# Fitting a minibinder to formylmethanofuran dehydrogenase

How does a small protein hold on to a surface that water already suits so well? Our site, on formylmethanofuran dehydrogenase from Methanomicrobia, posed that problem: its helices were crowded with charged side chains, with hydrophobic ones scattered between them.

Here is the target: MKAQEDGKALFEALIQFHGHLCGGLAFAARVCEKAAKELGAQGNDGNDLRAVIETTDACGIDAVQVFAGCTPGKGNLTILDYGKHAYTFINRRNGEAIRILRHRDFDLEKIDPVVAKLRKAIFSGEATEEERKIFDQRMEKVADFILSMPEEELFSVQRFQTEVMKKTKAFEQAECSRCKEMVALNRLNERDGERLCIPCSD

And here is the starting binder, 79 residues long: GAERDARFLEFLRAVNSFLESKGRPTYTDEELRFALKSGEPLIEAVARYVFSDPEGRENPALRAAAAQNEGTDIPRLLQ

Every structure and outcome I describe came from computation, and none from experiment. Each design was made from the best design so far and compared with it. Changes are always in the binder, and residues numbered above 100 are the target's.

## E31Q

Weaker binding was computed for E31Q. In the binder's second helix, E31 had rested against Q137 and formed a salt bridge with K141. Glutamine keeps the shape without the charge, so the lost pairing was a plausible cause, although the variant could not be placed reliably. The start stayed in the lead.

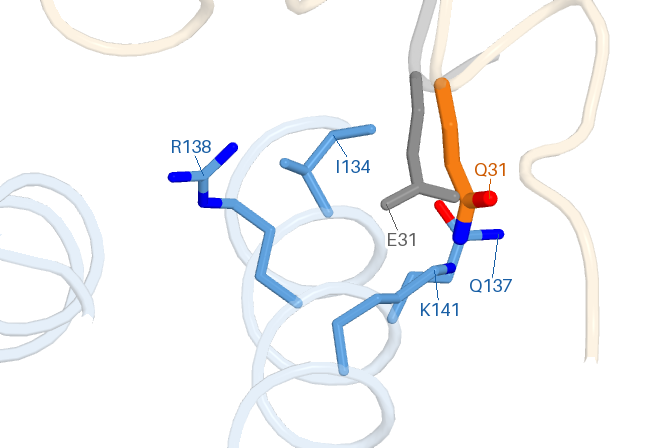
E31Q laid onto the earlier pose, with the old side chain gray, the new one orange, and target residues including Q137 and K141 blue. Only one of the repeated predictions is pictured each time, with dashes for its possible hydrogen bonds; only those that persist from model to model count as bonds in the text.

## Y27A and E30T

With Y27A and E30T made, the binder was expected to bind worse. Loop residue Y27 had leaned on K141, while E30, in the second helix, had paired with K133 and hydrogen-bonded to Q137. Shorter side chains may have forfeited these contacts, but no dependable pose emerged, and I cannot divide the blame.

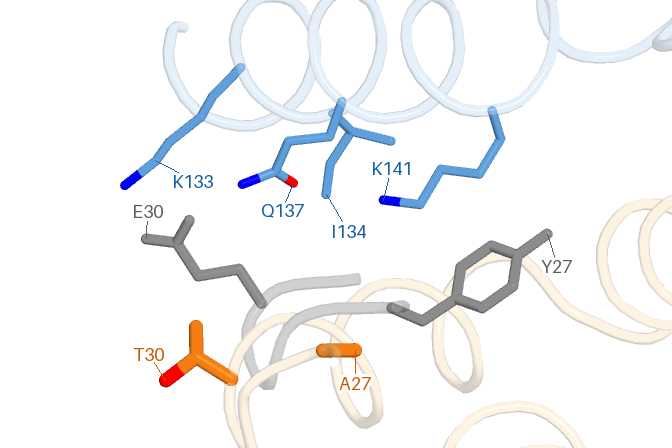
Y27A and E30T on the earlier pose, with target residues K133, Q137 and K141.

## E31N and Y49F

Against the start, E31N with Y49F came out worse in the prediction. Asparagine removed the charge facing K141. In the third helix, Y49 had touched K141, D144 and F145, and phenylalanine lacked the hydroxyl to hydrogen-bond with D144. Either loss could have mattered, and the binding geometry remained uncertain.

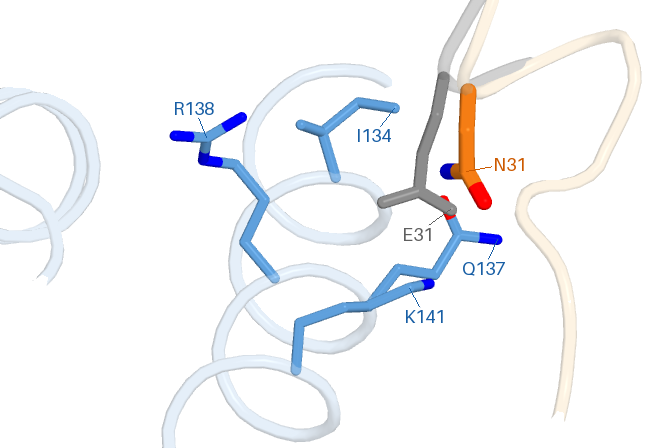
E31N on the earlier pose, with target residues Q137, R138 and K141.

## Y49Q

The Y49Q variant was predicted to associate far more readily than the start, and became the best design so far. The pose shifted. Where tyrosine had faced K141, D144 and F145, glutamine lay against K110 and P113 and hydrogen-bonded to the backbone of K110 and I111. The binder's R24 gave up its salt bridge with D144 for the K110 backbone and F145, while P25 left E140 and met K141.

An amide can both donate and accept hydrogen bonds, which probably suited this exposed backbone, though the gain may have belonged to the whole rearrangement.

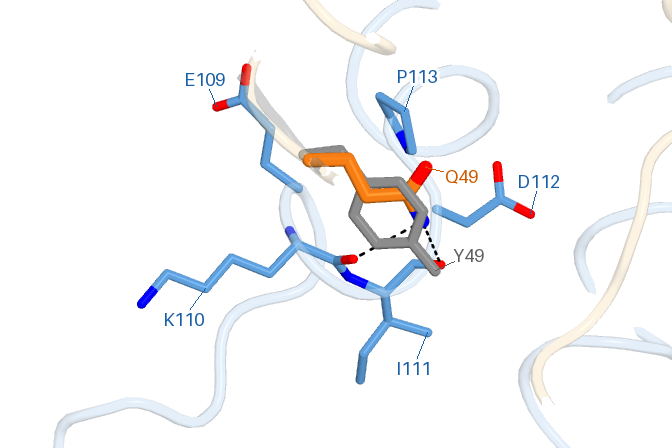
Y49Q with the old binder laid onto the new pose, beside target residues K110, I111 and P113.

## Q49V

Q49V likely made a far looser binder, and its position on the target was unresolved. Valine is short, branched and nonpolar, so it presumably could not replace glutamine's hydrogen bonds to the K110 and I111 backbone. Q49 stayed.

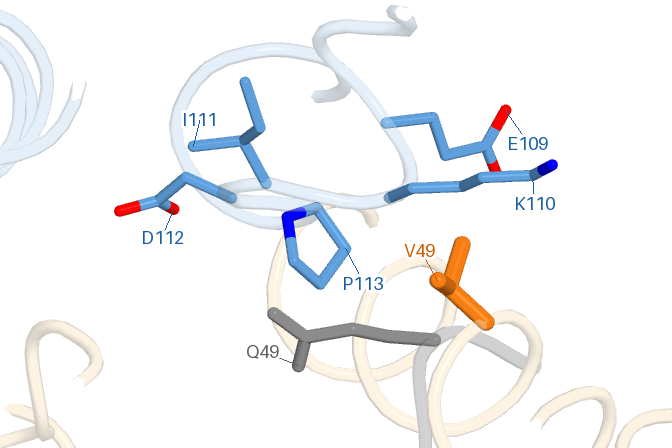
Q49V on the earlier pose, with target residues K110, I111 and P113.

## R24M and S52Q

R24M with S52Q seemed neutral for predicted binding, and neither was kept. In the loop, methionine lost arginine's hydrogen bond to the K110 backbone but touched I111 as well as F145, perhaps an even trade. Position 52, in the third helix, only grazed K110 before and after, and Q49 stopped resting against that lysine.

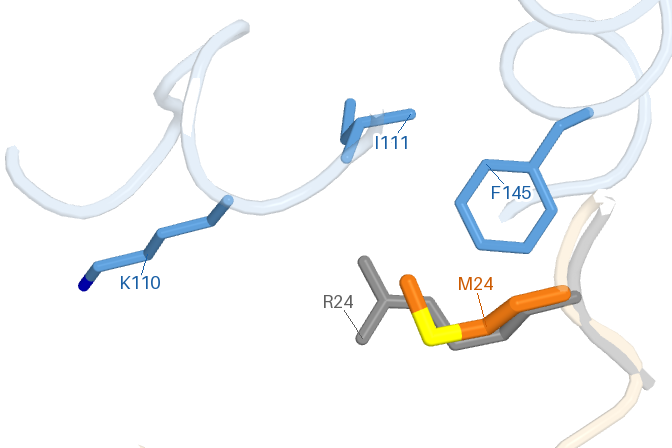
R24M with target residues K110, I111 and F145.

## P25D

For P25D, the computed result was far weaker binding. This loop proline had lain against K141 and F145, whereas aspartate kept only K141. R24 moved its hydrogen bond from the K110 backbone to that of I111, and E30 lost its bond to Q137. I suspect that a carboxylate made a poor neighbour for the ring of F145.

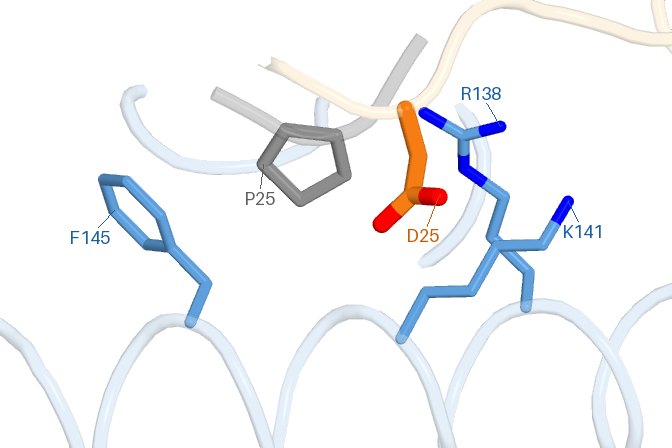
P25D with target residues R138, K141 and F145.

## P25L

Given P25L, the binder was expected to bind about equally well. Leucine also left F145, but it kept K141 and reached D112, R138 and V142. Elsewhere, R24 lost touch with F145, V46 with P113, and Q49 no longer nestled against K110. New packing may have offset those losses, as it had not with aspartate. Proline remained.

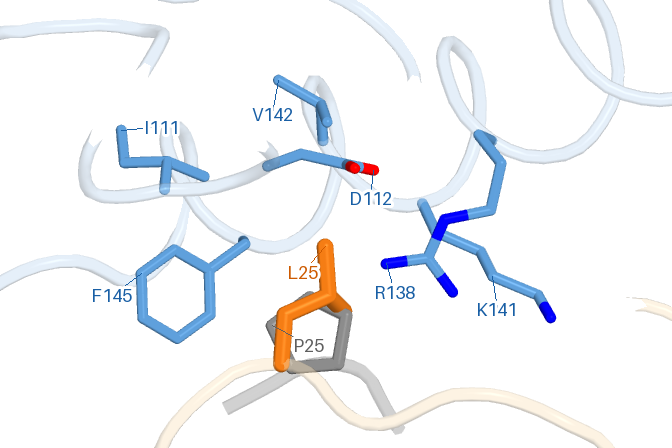
P25L with target residues D112, R138, K141, V142 and F145.

## E31I

Set against the best design so far, E31I was predicted to be far worse, with no trustworthy pose. Since the shift, E31 had formed salt bridges with R138 and K141 and a hydrogen bond with Q137. Isoleucine could offer none of these. Alongside the earlier glutamine result, this suggested that the negative charge mattered.

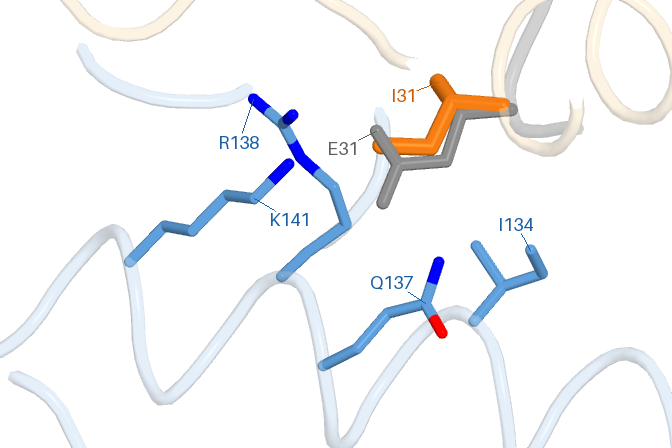
E31I on the earlier pose, with target residues Q137, R138 and K141.

## E30D

The E30D variant was modelled as associating about as readily as the best design so far. Aspartate lost glutamate's contact with I134 but preserved the salt bridge to K133 and the hydrogen bond to Q137. Apparently a shorter acid could do the job, but the change was not carried forward.

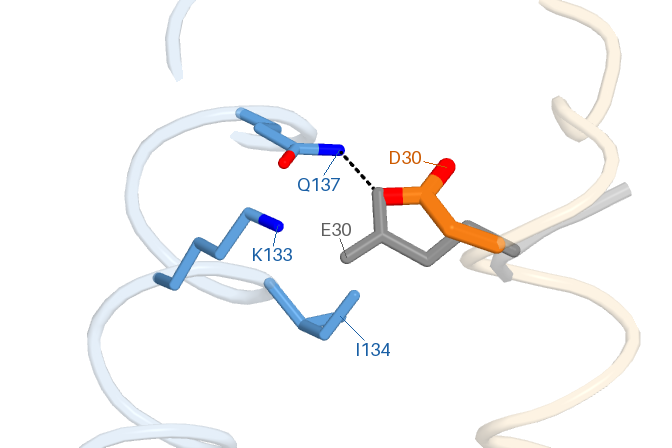
E30D with target residues K133, I134 and Q137.

## P41Y and Q49W

P41Y with Q49W likely made the binder neither tighter nor looser, and both were set aside. In the third helix, tyrosine settled against K117, which proline had only brushed. Tryptophan retained the packing against K110 and P113 and the hydrogen bond to the K110 backbone, but lost the one to I111.

Nearby, R24 switched to the I111 backbone, the P25 backbone bonded to R138, A45 met K117, and L42 left V114. Tryptophan's ring NH may have supplied what valine lacked, though Y41 could have masked a cost.

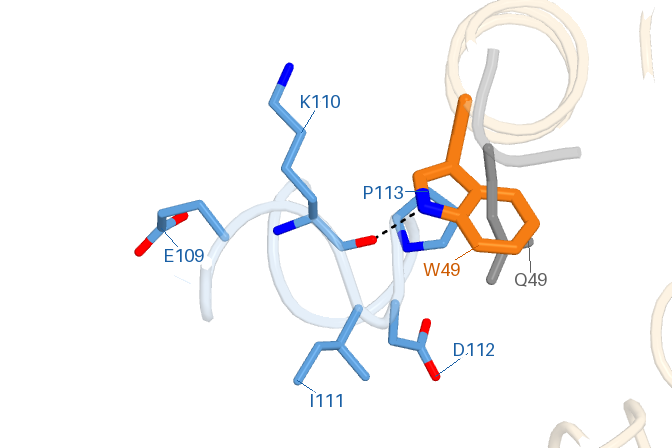
Q49W with target residues K110, I111 and P113.

## R24M and A35V

R24M with A35V seemed to help predicted binding, and both joined Q49 in the best design so far. Methionine again exchanged the K110 backbone bond for contact with I111 while keeping F145. In the second helix, valine just reached V114, where alanine had made no lasting contact.

Since R24M had been neutral alongside S52Q, it is tempting to credit valine. But A35V was never tried alone, and so faint a contact explained little.

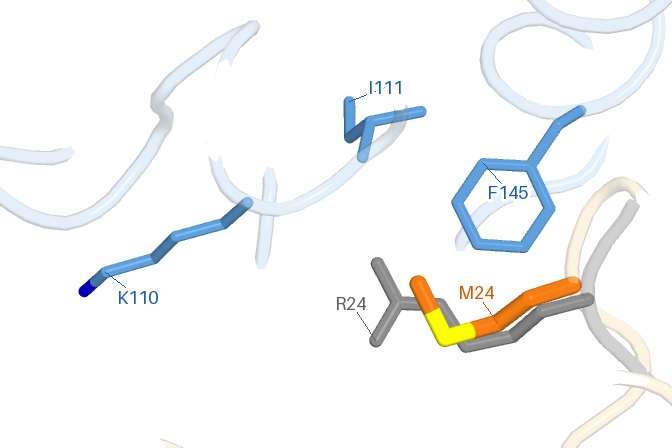
R24M beside target residues K110, I111 and F145.

## V35I and K37A

Essentially unaltered binding was computed for V35I with K37A, and neither was adopted. Isoleucine sat more fully against V114, while alanine, further along the second helix, removed the salt bridge to E130. A gain and a loss may have cancelled, or both may have been small.

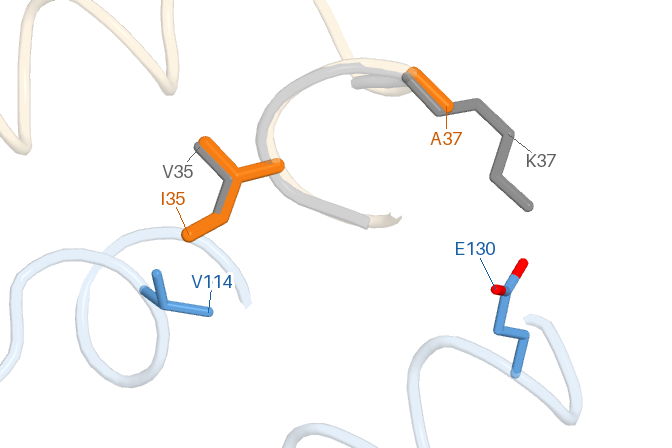
V35I and K37A with target residues V114 and E130.

## Y27A and T28S

Once Y27A and T28S were made, the binder was expected to bind worse. In this pose Y27 had lain against V114 and R138, and alanine scarcely reached R138. Its loop neighbour only skimmed K141, whether as threonine or serine. The missing ring was the likelier cause, although neither design containing Y27A isolated it.

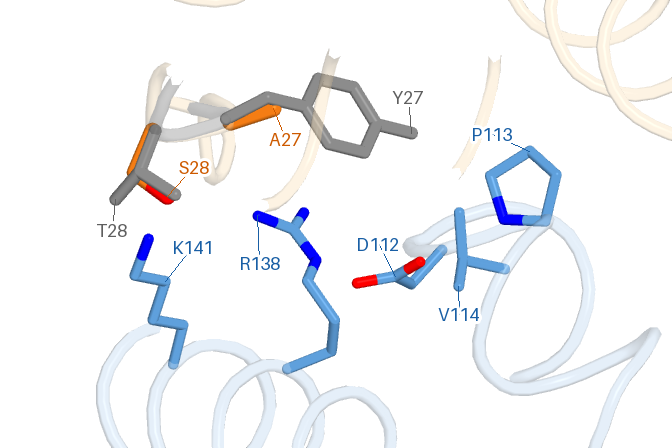
Y27A and T28S with target residues V114, R138 and K141.

## N69L

Compared with the best design so far, N69L came out equivalent in the prediction and was left behind. Neither side chain at this loop position held any steady contact with the target, which probably explained the indifference.

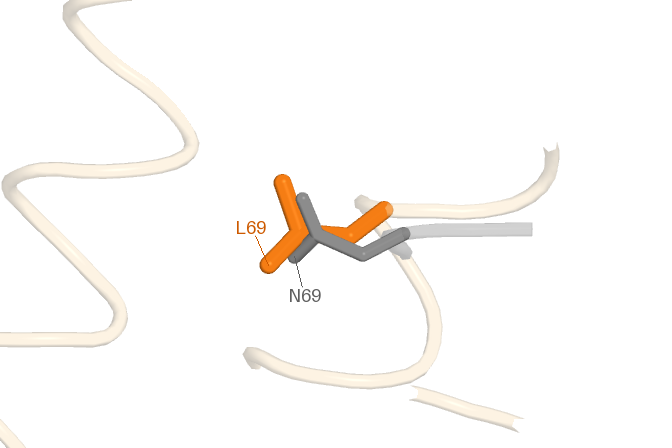
N69L, with no target residue close enough to be drawn.

## M24V and L42D

The variant with M24V and L42D was predicted to associate far less readily. Valine kept F145 but lost methionine's contact with I111. In the third helix, leucine had touched V114 and K117, and aspartate left V114 while gaining a salt bridge to K117. That new charge pair did not rescue the design, perhaps because both changes gave up hydrophobic contact.

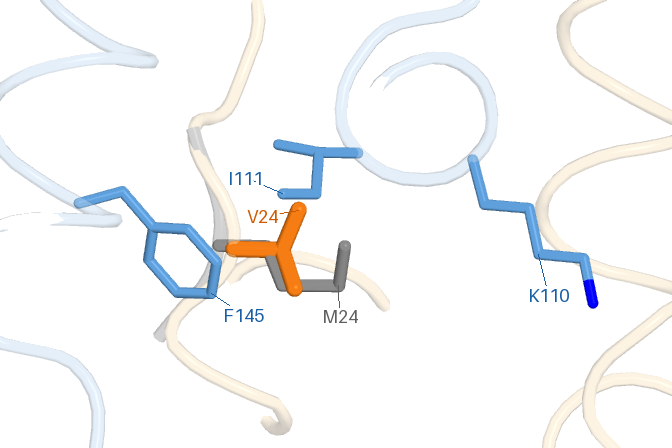
M24V with target residues K110, I111 and F145.

## What this target wants

The best design overall carried R24M, A35V and Y49Q, and was predicted to bind far better than the start.

Its sequence was: GAERDARFLEFLRAVNSFLESKGMPTYTDEELRFVLKSGEPLIEAVARQVFSDPEGRENPALRAAAAQNEGTDIPRLLQ

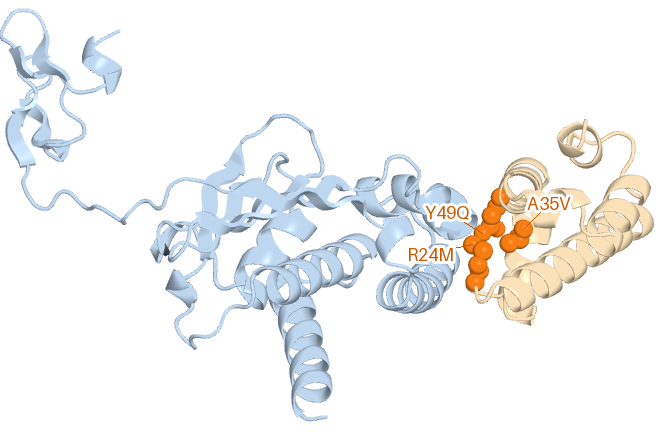
The whole final complex, with the target pale blue, the binder pale orange, and the side chains changed by R24M, A35V and Y49Q as orange spheres.

The predictions favored a hydrogen-bonding side chain at binder position 49 that could meet the target backbone at K110 and I111, with glutamine the best supported. They also favored glutamate at 31, facing Q137, R138 and K141, while either acid served at 30, opposite K133.

Around these polar contacts, they favored nonpolar packing: proline or leucine at 25 and, on the evidence of paired changes, methionine at 24, tyrosine at 27, valine or isoleucine at 35, and leucine at 42. The binder's F34 also lay against L118 and I134, but was never varied.

They argued against removing the charge at 31, placing valine at 49 or aspartate at 25, and, less certainly, giving up hydrophobic contact with the target's I111 and V114, even when a salt bridge was on offer.